User: How can an antibody grip a site where aromatic rings and charged side chains lie among glycines, which offer little but backbone? The target is a DUF2147 domain-containing protein from Roseobacteraceae.

Target sequence: MIRIVATLALSLATTAVPAAAQDLLGGYFAFIGTADMHNSKGVRLTNFCGILQQDRANVHKFRIRQEYDEGDPWFTTLAARQKIAADCRIGAGSEYIRNAVLRGEERYVRVQVYGWGGVPEFVVVHEGAG

Starting antibody Fv: VH: EVQLVESGGGLVQPGGSLRLSCAASGFTFRYSTMHWVRQAPGKGLEWVGAIFLPFGKTNYADSVKGRFTISADTSKNTAYLQMNSLRAEDTAVYYCARSGYGYFGQLMDYWGQGTLVTVSS VL: DIQMTQSPSSLSASVGDRVTITCRASQVIDVLLAWYQQKPGKAPKLLIYAANKLQSGVPSRFSGSGSGTDFTLTISSLQPEDFATYYCQQDIRSPYTFGQGTKVEIK

The predicted pose of the binder on its target:
């Protein structure tokens, strides 16, 4: 007595999605100052990406604009700013910036905004002073 | 309209000094990076140095460190290249250029016409 | 310092030809590479920034590609006014070094 067991194969229809192209959307210069190193309740931030997000919150939400801070068109909303804390990277040769900022040193930085279709996905930080 | 105009080039003997000027207009000078780039006769472009004006921070190519000094006067919208201890290999057309402010890094999107420096006995 | 090496040093081509110039960085520069055109007796002119973005006023026959260390400038159909020397430059960090240049001559 031979039983044939039919195996149901689930085939997933894959839509060919192009590999996400990482496009440089633009950038801005920011002064990472003491106001960016604390949250709105005055608690010291100890995460570099959180400090970078706080800088944009200070510019766009709290209207605290430090000397030489630029505006930007990408991080005007909380949802967009949260992408900074989620994925910010230090550019090659600029790795010292993370530790300097975490020690409380004020820094002028160049922030490059990457994404697709004009939508920011992550940022890369470089030394702004040249 | 952005304009950059170099001046101060000329003939100088080895070991001599010369100061170049770059007069700028049509943009917010004090927020920019100003670059000096040179080109020896028949040769390629060589980045010489820059001043990041928000903090006055300077950087130089190794070939000119200790001999050249970049400065600026924001009240005159003018950058300067002080060249000391000049050598024959410093003979070149010297350009000033600004970096594009803001979105795309250190782009040299506007250049002056250049000024010729000749270092010869 | 980041060395920028262009290839070829010179080339001859006819009007209408497709021209390709390569640039290699000695270290990773992401997409922070620019291309300039320089005609005799003139200042350089920015053509391409961020590896593949066309500067305003530059004809669409110019295009750029690459990321990391290997980059390409392409002229899809060479015109008489494209007779010039082309330079790449990294702009990730100082010293902001140039390639040695590629002279494009018309046959």
């Amino acid at each position: 007595m031979i039983r044939i067991v039919a195996t149901l194969a689930l085939s997933l229809a894959t839509t060919a999605v192009p590999a996400a192209a990482q496009d440089l959307l633009g950038g801005y210069f920011a002064f990472i100052g003491t106001a960016d190193m604390h949250n709105s309740k005055g608690v010291r931030l100890t995460n570099f990406c959180g400090i970078l997000q706080q800088d944009r919150a200070n510019v766009h939400k709290f209207r605290i604009r430090q000397e030489y801070d630029e505006g930007d068109p990408w991080f005007t909303t909380l949802a967009a700013r949260q992408k900074i804390a989620a994925d910010c990277r230090i550019g090659a040769g600029s790795e010292y910036i993370r530790n300097a900022v975490l020690r409380g040193e004020e820094r002028y930085v160049r922030v490059q905004v990457y994404g697709w279709g004009g939508v920011p996905e992550f940022v890369v930080v470089h030394e702004g002073a040249g | 309209e952005v304009q950059l105009v170099e001046s101060g080039g000329g003939l100088v003997q080895p070991g001599g000094s010369l100061r170049l000027s770059c007069a700028a207009s049509g943009f917010t000078f004090r927020y920019s990076t100003m670059h000096w780039v040179r080109q020896a006769p028949g040769k390629g472009l060589e980045w010489v140095g820059a001043i990041f004006l928000p903090f006055g921070k300077t950087n130089y190519a190794d070939s000119v460190k200790g001999r050249f000094t970049i400065s600026a006067d924001t009240s005159k919208n003018t950058a300067y290249l002080q060249m000391n201890s000049l050598r024959a290999e410093d003979t070149a057309v010297y350009y000033c250029a600004r970096s594009g402010y803001g979105y795309f890094g250190q782009l040299m999107d506007y250049w002056g016409q250049g000024t010729l420096v000749t270092v010869s006995s | 310092d980041i060395q920028m090496t262009q290839s070829p040093s010179s080339l001859s081509a006819s009007v209408g030809d497709r021209v390709t110039i390569t640039c290699r960085a000695s270290q990773v520069i992401d997409v922070l590479l620019a291309w300039y055109q320089q005609k005799p007796g003139k200042a350089p002119k920015l053509l391409i920034y961020a590896a593949n973005k066309l500067q305003s006023g530059v004809p669409s026959r110019f295009s750029g590609s690459g990321s990391g260390t290997d980059f390409t400038l392409t002229i899809s159909s060479l015109q008489p006014e494209d007779f010039a020397t082309y330079y790449c430059q990294q702009d990730i960090r100082s010293p902001y070094t140039f390639g040695q240049g590629t002279k494009v001559e018309i046959k």

Expert: It has to cover nonpolar patches on strands and loops while giving nearby polar groups hydrogen-bond partners. All structures and binding effects here are model predictions, and experiments might show something different. Numbering runs sequentially along each chain, and antibody residues are labelled heavy or light.

User: What happens with heavy Phe52 to Ile plus light Leu32 to Ile?

Expert: The pair is computed to be unfavorable. Heavy Phe52, in CDR-H2, rests against target Phe29, Tyr108 and Ala129, while light Leu32, in CDR-L1, meets target His126. The variant has no reliable pose, so its contacts cannot explain the loss. The starting design remains the current lead.

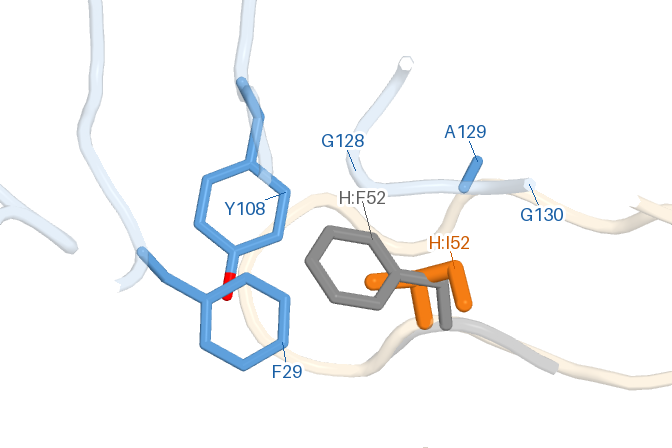
Heavy Phe52 to Ile, with the old side chain gray, the new one orange, and target residues including Phe29, Tyr108 and Ala129 blue. Each close-up shows one of several predicted models, with close polar atoms joined by dashes; the text goes by what most predictions agree on, which may be fewer bonds.

User: And light Arg93 to Tyr?

Expert: This is expected to hurt badly and is dropped. The CDR-L3 arginine hydrogen-bonds to the backbone of target Ala92. A rigid ring may suit that loop less than a flexible, charged chain, though the variant cannot be placed with confidence.

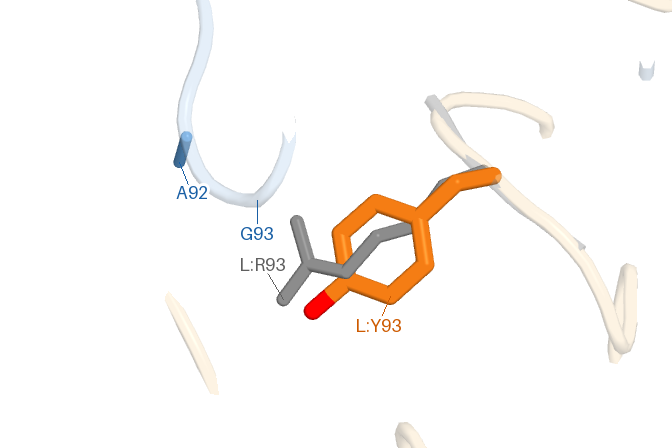
Light Arg93 to Tyr, overlaid on the earlier pose beside target Ala92 and Gly93.

User: What about heavy Phe52 to Tyr with heavy Phe104 to Tyr?

Expert: Together they are expected to hurt, so both phenylalanines stay. Heavy Phe52 sits in a largely nonpolar patch, and heavy Phe104, in CDR-H3, covers target Leu24, Leu25 and Gly26. An added hydroxyl could be costly to bury, but the pose is uncertain and neither replacement is isolated.

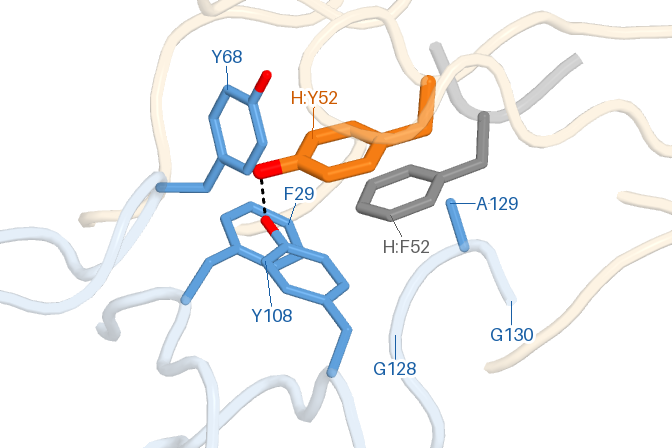
Heavy Phe52 to Tyr near target Phe29, Tyr68, Tyr108 and Ala129.

User: How does heavy Gln106 to Asp fare?

Expert: It is computed to be unfavorable and is set aside. This CDR-H3 glutamine only grazes target Phe29, Arg110 and Gly128. No dependable pose emerges for aspartate, which may be too short to pair with that arginine and repay the cost of shedding water.

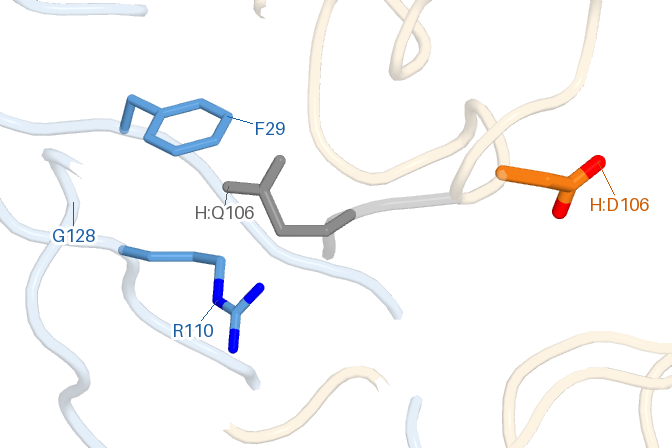
Heavy Gln106 to Asp, overlaid on the earlier pose with target Phe29, Arg110 and Gly128.

User: What does light Asp30 to Glu do?

Expert: It is expected to help, and this variant becomes the current lead. The CDR-L1 aspartate just brushes target Tyr114, whereas glutamate hydrogen-bonds to target His126 and the Ala92 backbone. The charge is unchanged, so extra reach is the likely benefit. The gain comes despite heavy Tyr103 losing its backbone bond to target Gly27 and its contacts with target Gly26 and Trp74.

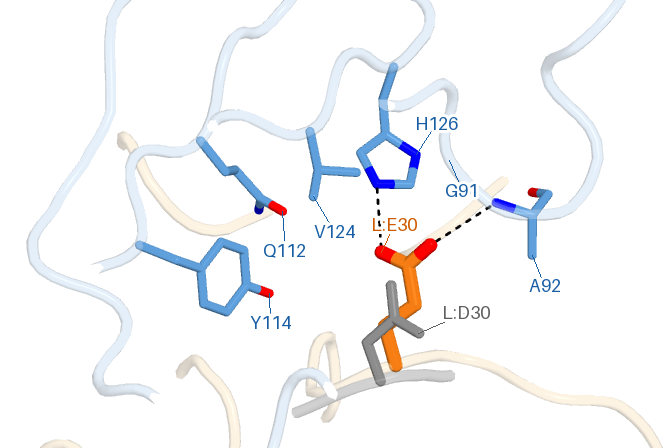
Light Asp30 to Glu among target Ala92, Tyr114 and His126.

User: On that background, what about light Arg93 to Tyr?

Expert: The replacement is computed to be unfavorable, so arginine stays. Tyrosine leans on target Ala92 but gives up the hydrogen bond there and the contact with target Gly93. Light Glu30 also switches a bond from target Ala92 to Tyr114, leaving that stretch of backbone without either partner.

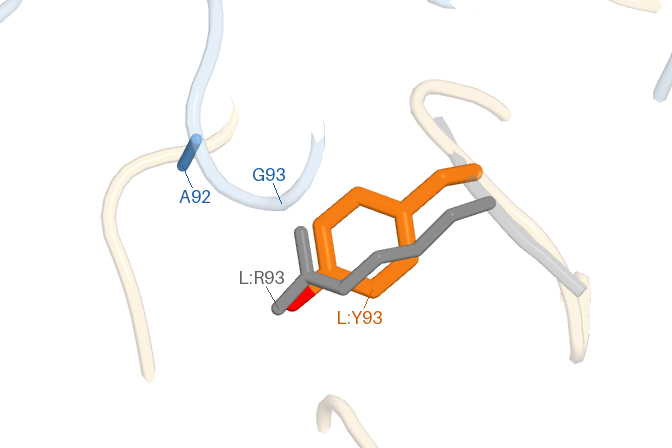
Light Arg93 to Tyr next to target Ala92 and Gly93.

User: And heavy Tyr31 to Ser with heavy Phe104 to Tyr?

Expert: This round is computed to be about neutral, and neither is kept. In CDR-H1, serine loses the ring's contact with target Tyr68. Heavy Tyr104 preserves the old packing and adds a hydrogen bond to the backbone of target Leu25. The effects may cancel, or both may be small.

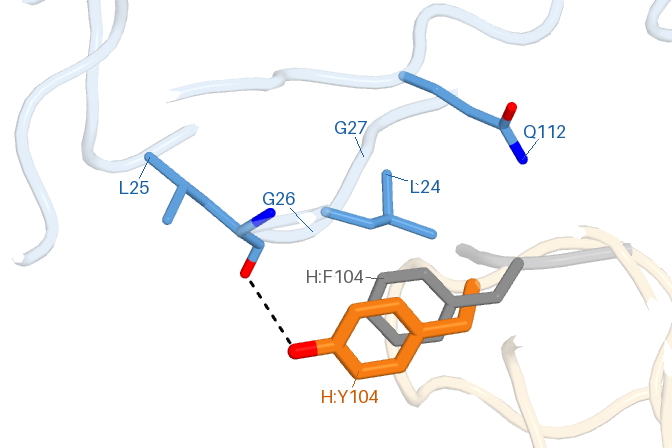
Heavy Phe104 to Tyr alongside target Leu24, Leu25 and Gly26.

User: What comes of heavy Phe52 to Glu plus light Ser94 to Thr?

Expert: They are computed to be strongly unfavorable and are discarded. In the current lead, heavy Phe52 lies against target Tyr108 and Ala129, while light Ser94, in CDR-L3, scarcely reaches target Gly130. Putting a charge into the nonpolar patch is a plausible cause, but there is no trustworthy pose and threonine may contribute.

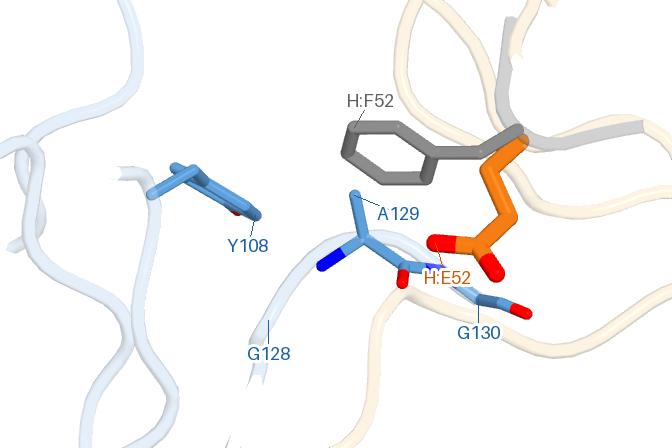
Heavy Phe52 to Glu, overlaid on the earlier pose near target Tyr108 and Ala129.

User: How about heavy Tyr103 to Thr and light Leu32 to Val?

Expert: The combination is expected to hurt, so the current lead stands. Heavy Tyr103, in CDR-H3, covers target Gly27 and Tyr28, but threonine only skims the glycine. Valine likewise trades packing against target Gln112 and His126 for faint contact with Arg110 and Gln112. Both smaller side chains probably leave gaps that new hydrogen bonds elsewhere do not offset.

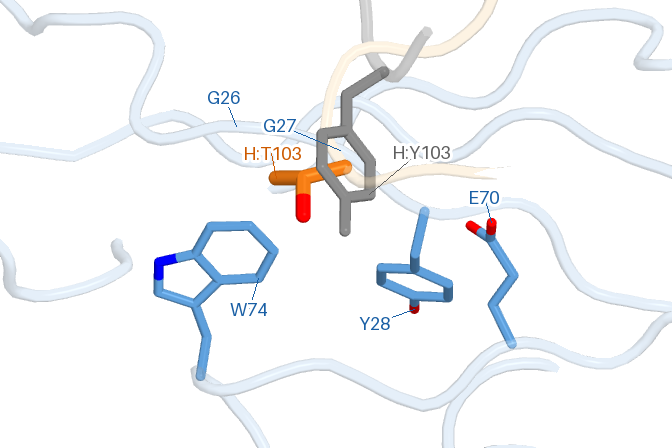
Heavy Tyr103 to Thr beside target Gly26, Gly27 and Tyr28.

User: What about heavy Gly102 to Glu with light Tyr96 to Arg?

Expert: Little change is expected, and neither carries forward. The CDR-H3 glycine hardly meets target Phe29, and glutamate finds no stable partner. In CDR-L3, arginine keeps tyrosine's bond to the target Gly130 backbone but brings positive charge near target Arg110. Added bonds from heavy Pro54 to target Tyr68 and heavy Tyr103 to target Gly27 may balance that repulsion.

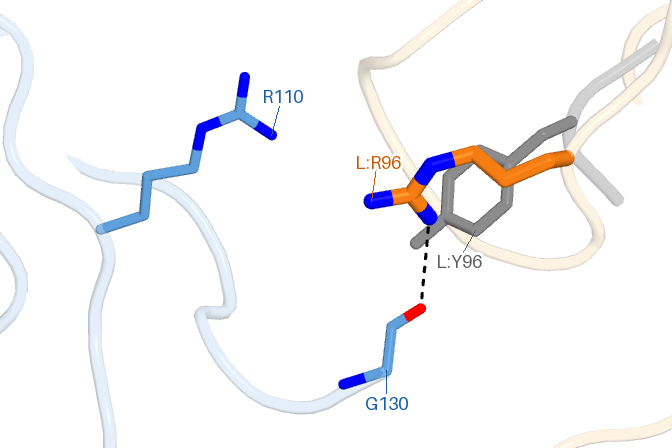
Light Tyr96 to Arg with target Arg110 and Gly130.

User: And light Val31 to Leu plus light Tyr96 to Asn?

Expert: The computed effect is roughly neutral, leaving the current lead in place. In CDR-L1, leucine keeps valine's contacts with target Leu24 and Tyr114 and also reaches Asp23. The shorter asparagine loses the bond to target Gly130, and light Glu30 shifts from target Ala92 toward Tyr114. Contacts seem to be exchanged without net benefit.

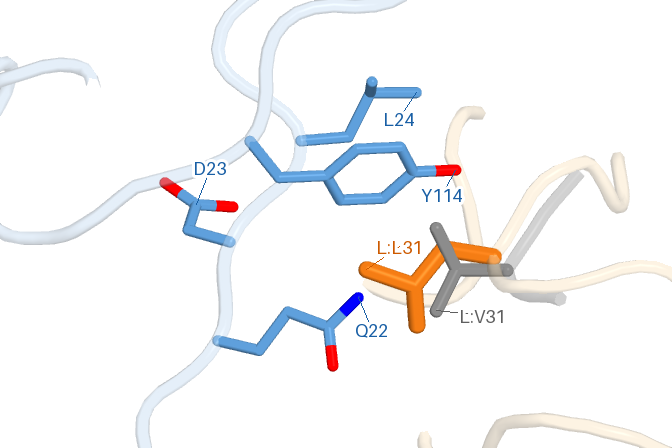
Light Val31 to Leu near target Asp23, Leu24 and Tyr114, with the old binder overlaid on the new pose.

User: What happens with heavy Phe55 to Ile and light Ser94 to Val?

Expert: This pair is computed to be favorable, and both join light Glu30 in the current lead. In CDR-H2, isoleucine retains contact with target Tyr68 and Tyr108 while exchanging Phe31 for Ala129. Valine turns serine's glancing contact with target Gly130 into packing and a backbone-to-backbone hydrogen bond, perhaps because its branched side chain steadies the loop. Heavy Tyr103 also regains its bond to target Gly27. The credit belongs to the pair.

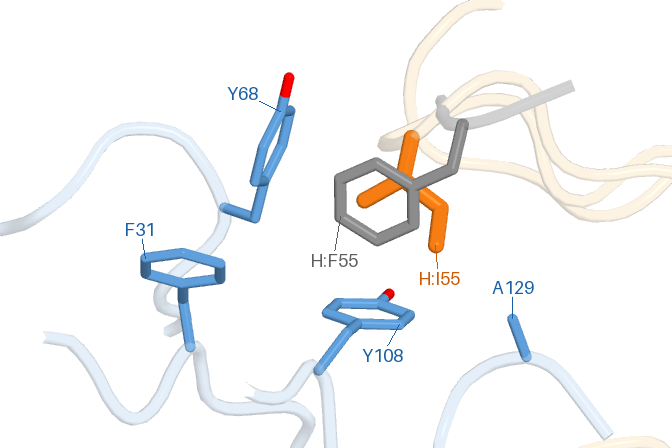
Heavy Phe55 to Ile among target Phe31, Tyr68, Tyr108 and Ala129.

User: How do heavy Tyr101 to Leu and light Val94 to Pro fare?

Expert: They are expected to make little difference and are not adopted. In CDR-H3, tyrosine lies against target Glu70, whereas leucine meets target Phe29 and Tyr68, a natural nonpolar match. Proline still touches target Gly130 but loses the backbone bond, consistent with its lack of an amide hydrogen. One change could be masking the other.

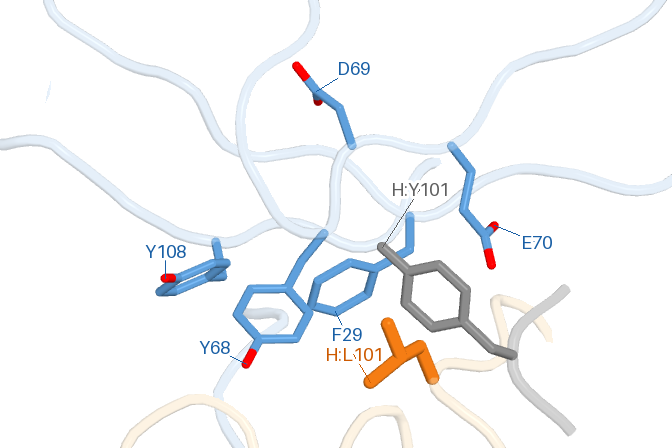
Heavy Tyr101 to Leu near target Phe29, Tyr68 and Glu70.

User: What about heavy Lys57 to Asn with light Leu32 to Trp?

Expert: These are expected to hurt greatly, so neither stays. Heavy Lys57, in CDR-H2, contacts target Ala129, and light Leu32 contacts target His126. Asparagine may fall short, or tryptophan may crowd the strands, but without a credible pose both ideas are conjecture.

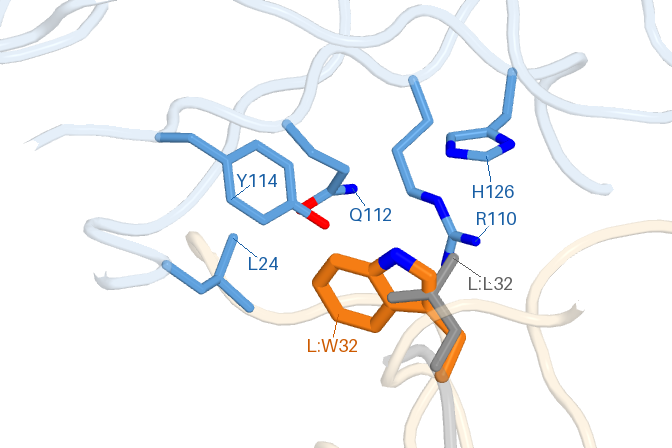
Light Leu32 to Trp with target Arg110, Gln112, Tyr114 and His126.

User: And light Arg93 to Tyr in the current lead?

Expert: It is computed to be unfavorable here too, and arginine remains. Tyrosine keeps the contacts with target Ala92 and Gly93, adds packing against target Gly91 and His126, and gains hydrogen bonds, so local contacts do not explain the result. Backbone bonds elsewhere, to target Gly27 and Arg110, disappear. Losing arginine's charge or flexibility is an explanation that would fit all three backgrounds.

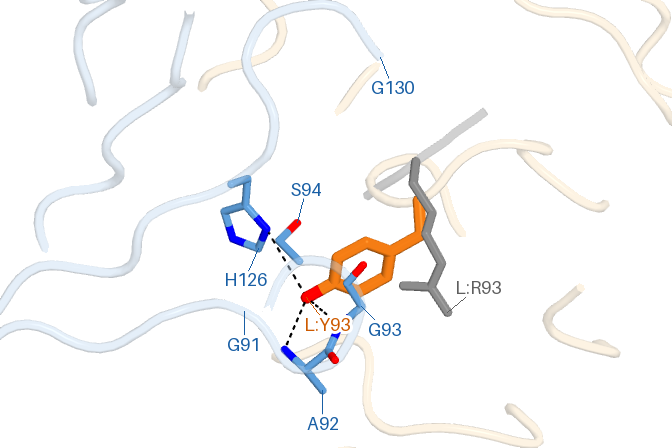
Light Arg93 to Tyr among target Gly91, Ala92, Gly93 and His126.

User: What do heavy Pro54 to Thr and light Val31 to Tyr do?

Expert: They are computed to leave things about level and are not retained. In CDR-H2, threonine touches target Tyr68 and Tyr108 just as proline does. Tyrosine keeps valine's packing and adds a bond to the target Gln22 backbone. However, heavy Phe104 and light Lys53 stop packing against target Leu24, possibly offsetting the gains.

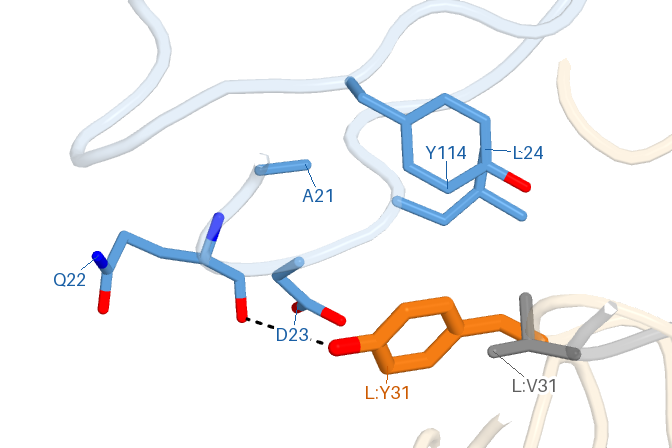
Light Val31 to Tyr beside target Gln22, Leu24 and Tyr114.

User: How about heavy Tyr101 to Leu with light Leu32 to Asn?

Expert: The pair is expected to help and enters the current lead. Heavy Leu101 again exchanges target Glu70 for the rings of Phe29 and Tyr68, while heavy Tyr31 and Phe52 gain packing on the same aromatic patch. Light Asn32 replaces contact with target His126 by a hydrogen bond to target Gln112. Each side chain appears better matched to its neighbors, although neither is tested alone.

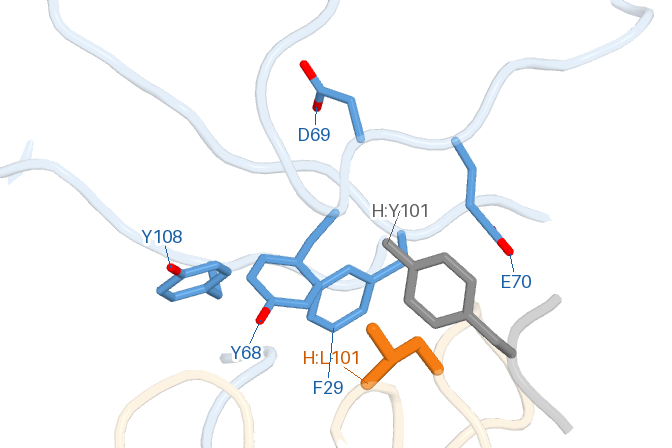
Heavy Tyr101 to Leu with target Phe29, Tyr68, Glu70 and Tyr108.

User: Which design comes out best overall?

Expert: The one carrying heavy Ile55 and Leu101 with light Glu30, Asn32 and Val94. It is computed to be far more favorable than the start, and its interface is predicted with confidence.

Final sequence: VH: EVQLVESGGGLVQPGGSLRLSCAASGFTFRYSTMHWVRQAPGKGLEWVGAIFLPIGKTNYADSVKGRFTISADTSKNTAYLQMNSLRAEDTAVYYCARSGLGYFGQLMDYWGQGTLVTVSS VL: DIQMTQSPSSLSASVGDRVTITCRASQVIEVNLAWYQQKPGKAPKLLIYAANKLQSGVPSRFSGSGSGTDFTLTISSLQPEDFATYYCQQDIRVPYTFGQGTKVEIK

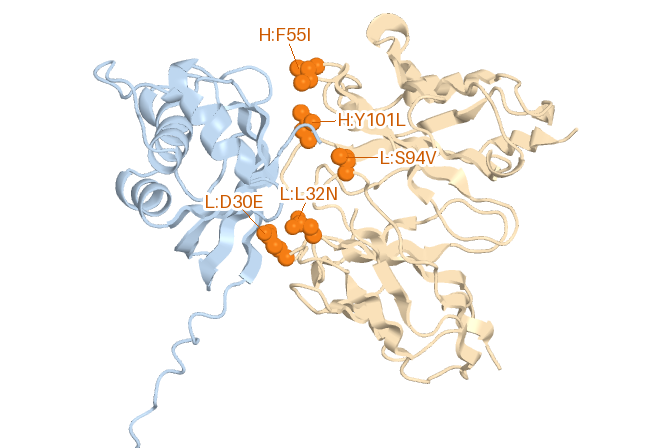
The whole final complex, with the target pale blue, the binder pale orange and side chains that differ from the start as orange spheres.

User: What does this target want from a binder?

Expert: The predictions favor nonpolar cover over target Phe29, Tyr68 and Tyr108, supplied by aromatic heavy Tyr31 and Phe52 and aliphatic heavy Pro54, Ile55 and Leu101. Heavy Tyr103 offers a broad ring to target Gly26 and Gly27. Long, positive side chains add to this: heavy Arg30 forms a salt bridge with target Glu67, while heavy Lys57 and light Lys53 bond to the backbones of target Gly130 and Leu24, respectively.

Around target Ala92, Gln112 and His126, the predictions favor hydrogen-bonding side chains of suitable reach, namely light Glu30, Asn32 and Arg93, with light Ile92 providing packing. Compact light Val94 rests against target Gly130.

They disfavor tyrosine at light 93, even when it makes extra contacts, and aspartate at heavy 106. Paired replacements suggest, less certainly, avoiding Ile, Tyr or Glu at heavy 52, shorter side chains at heavy 57 and 103, and Ile, Val or Trp at light 32.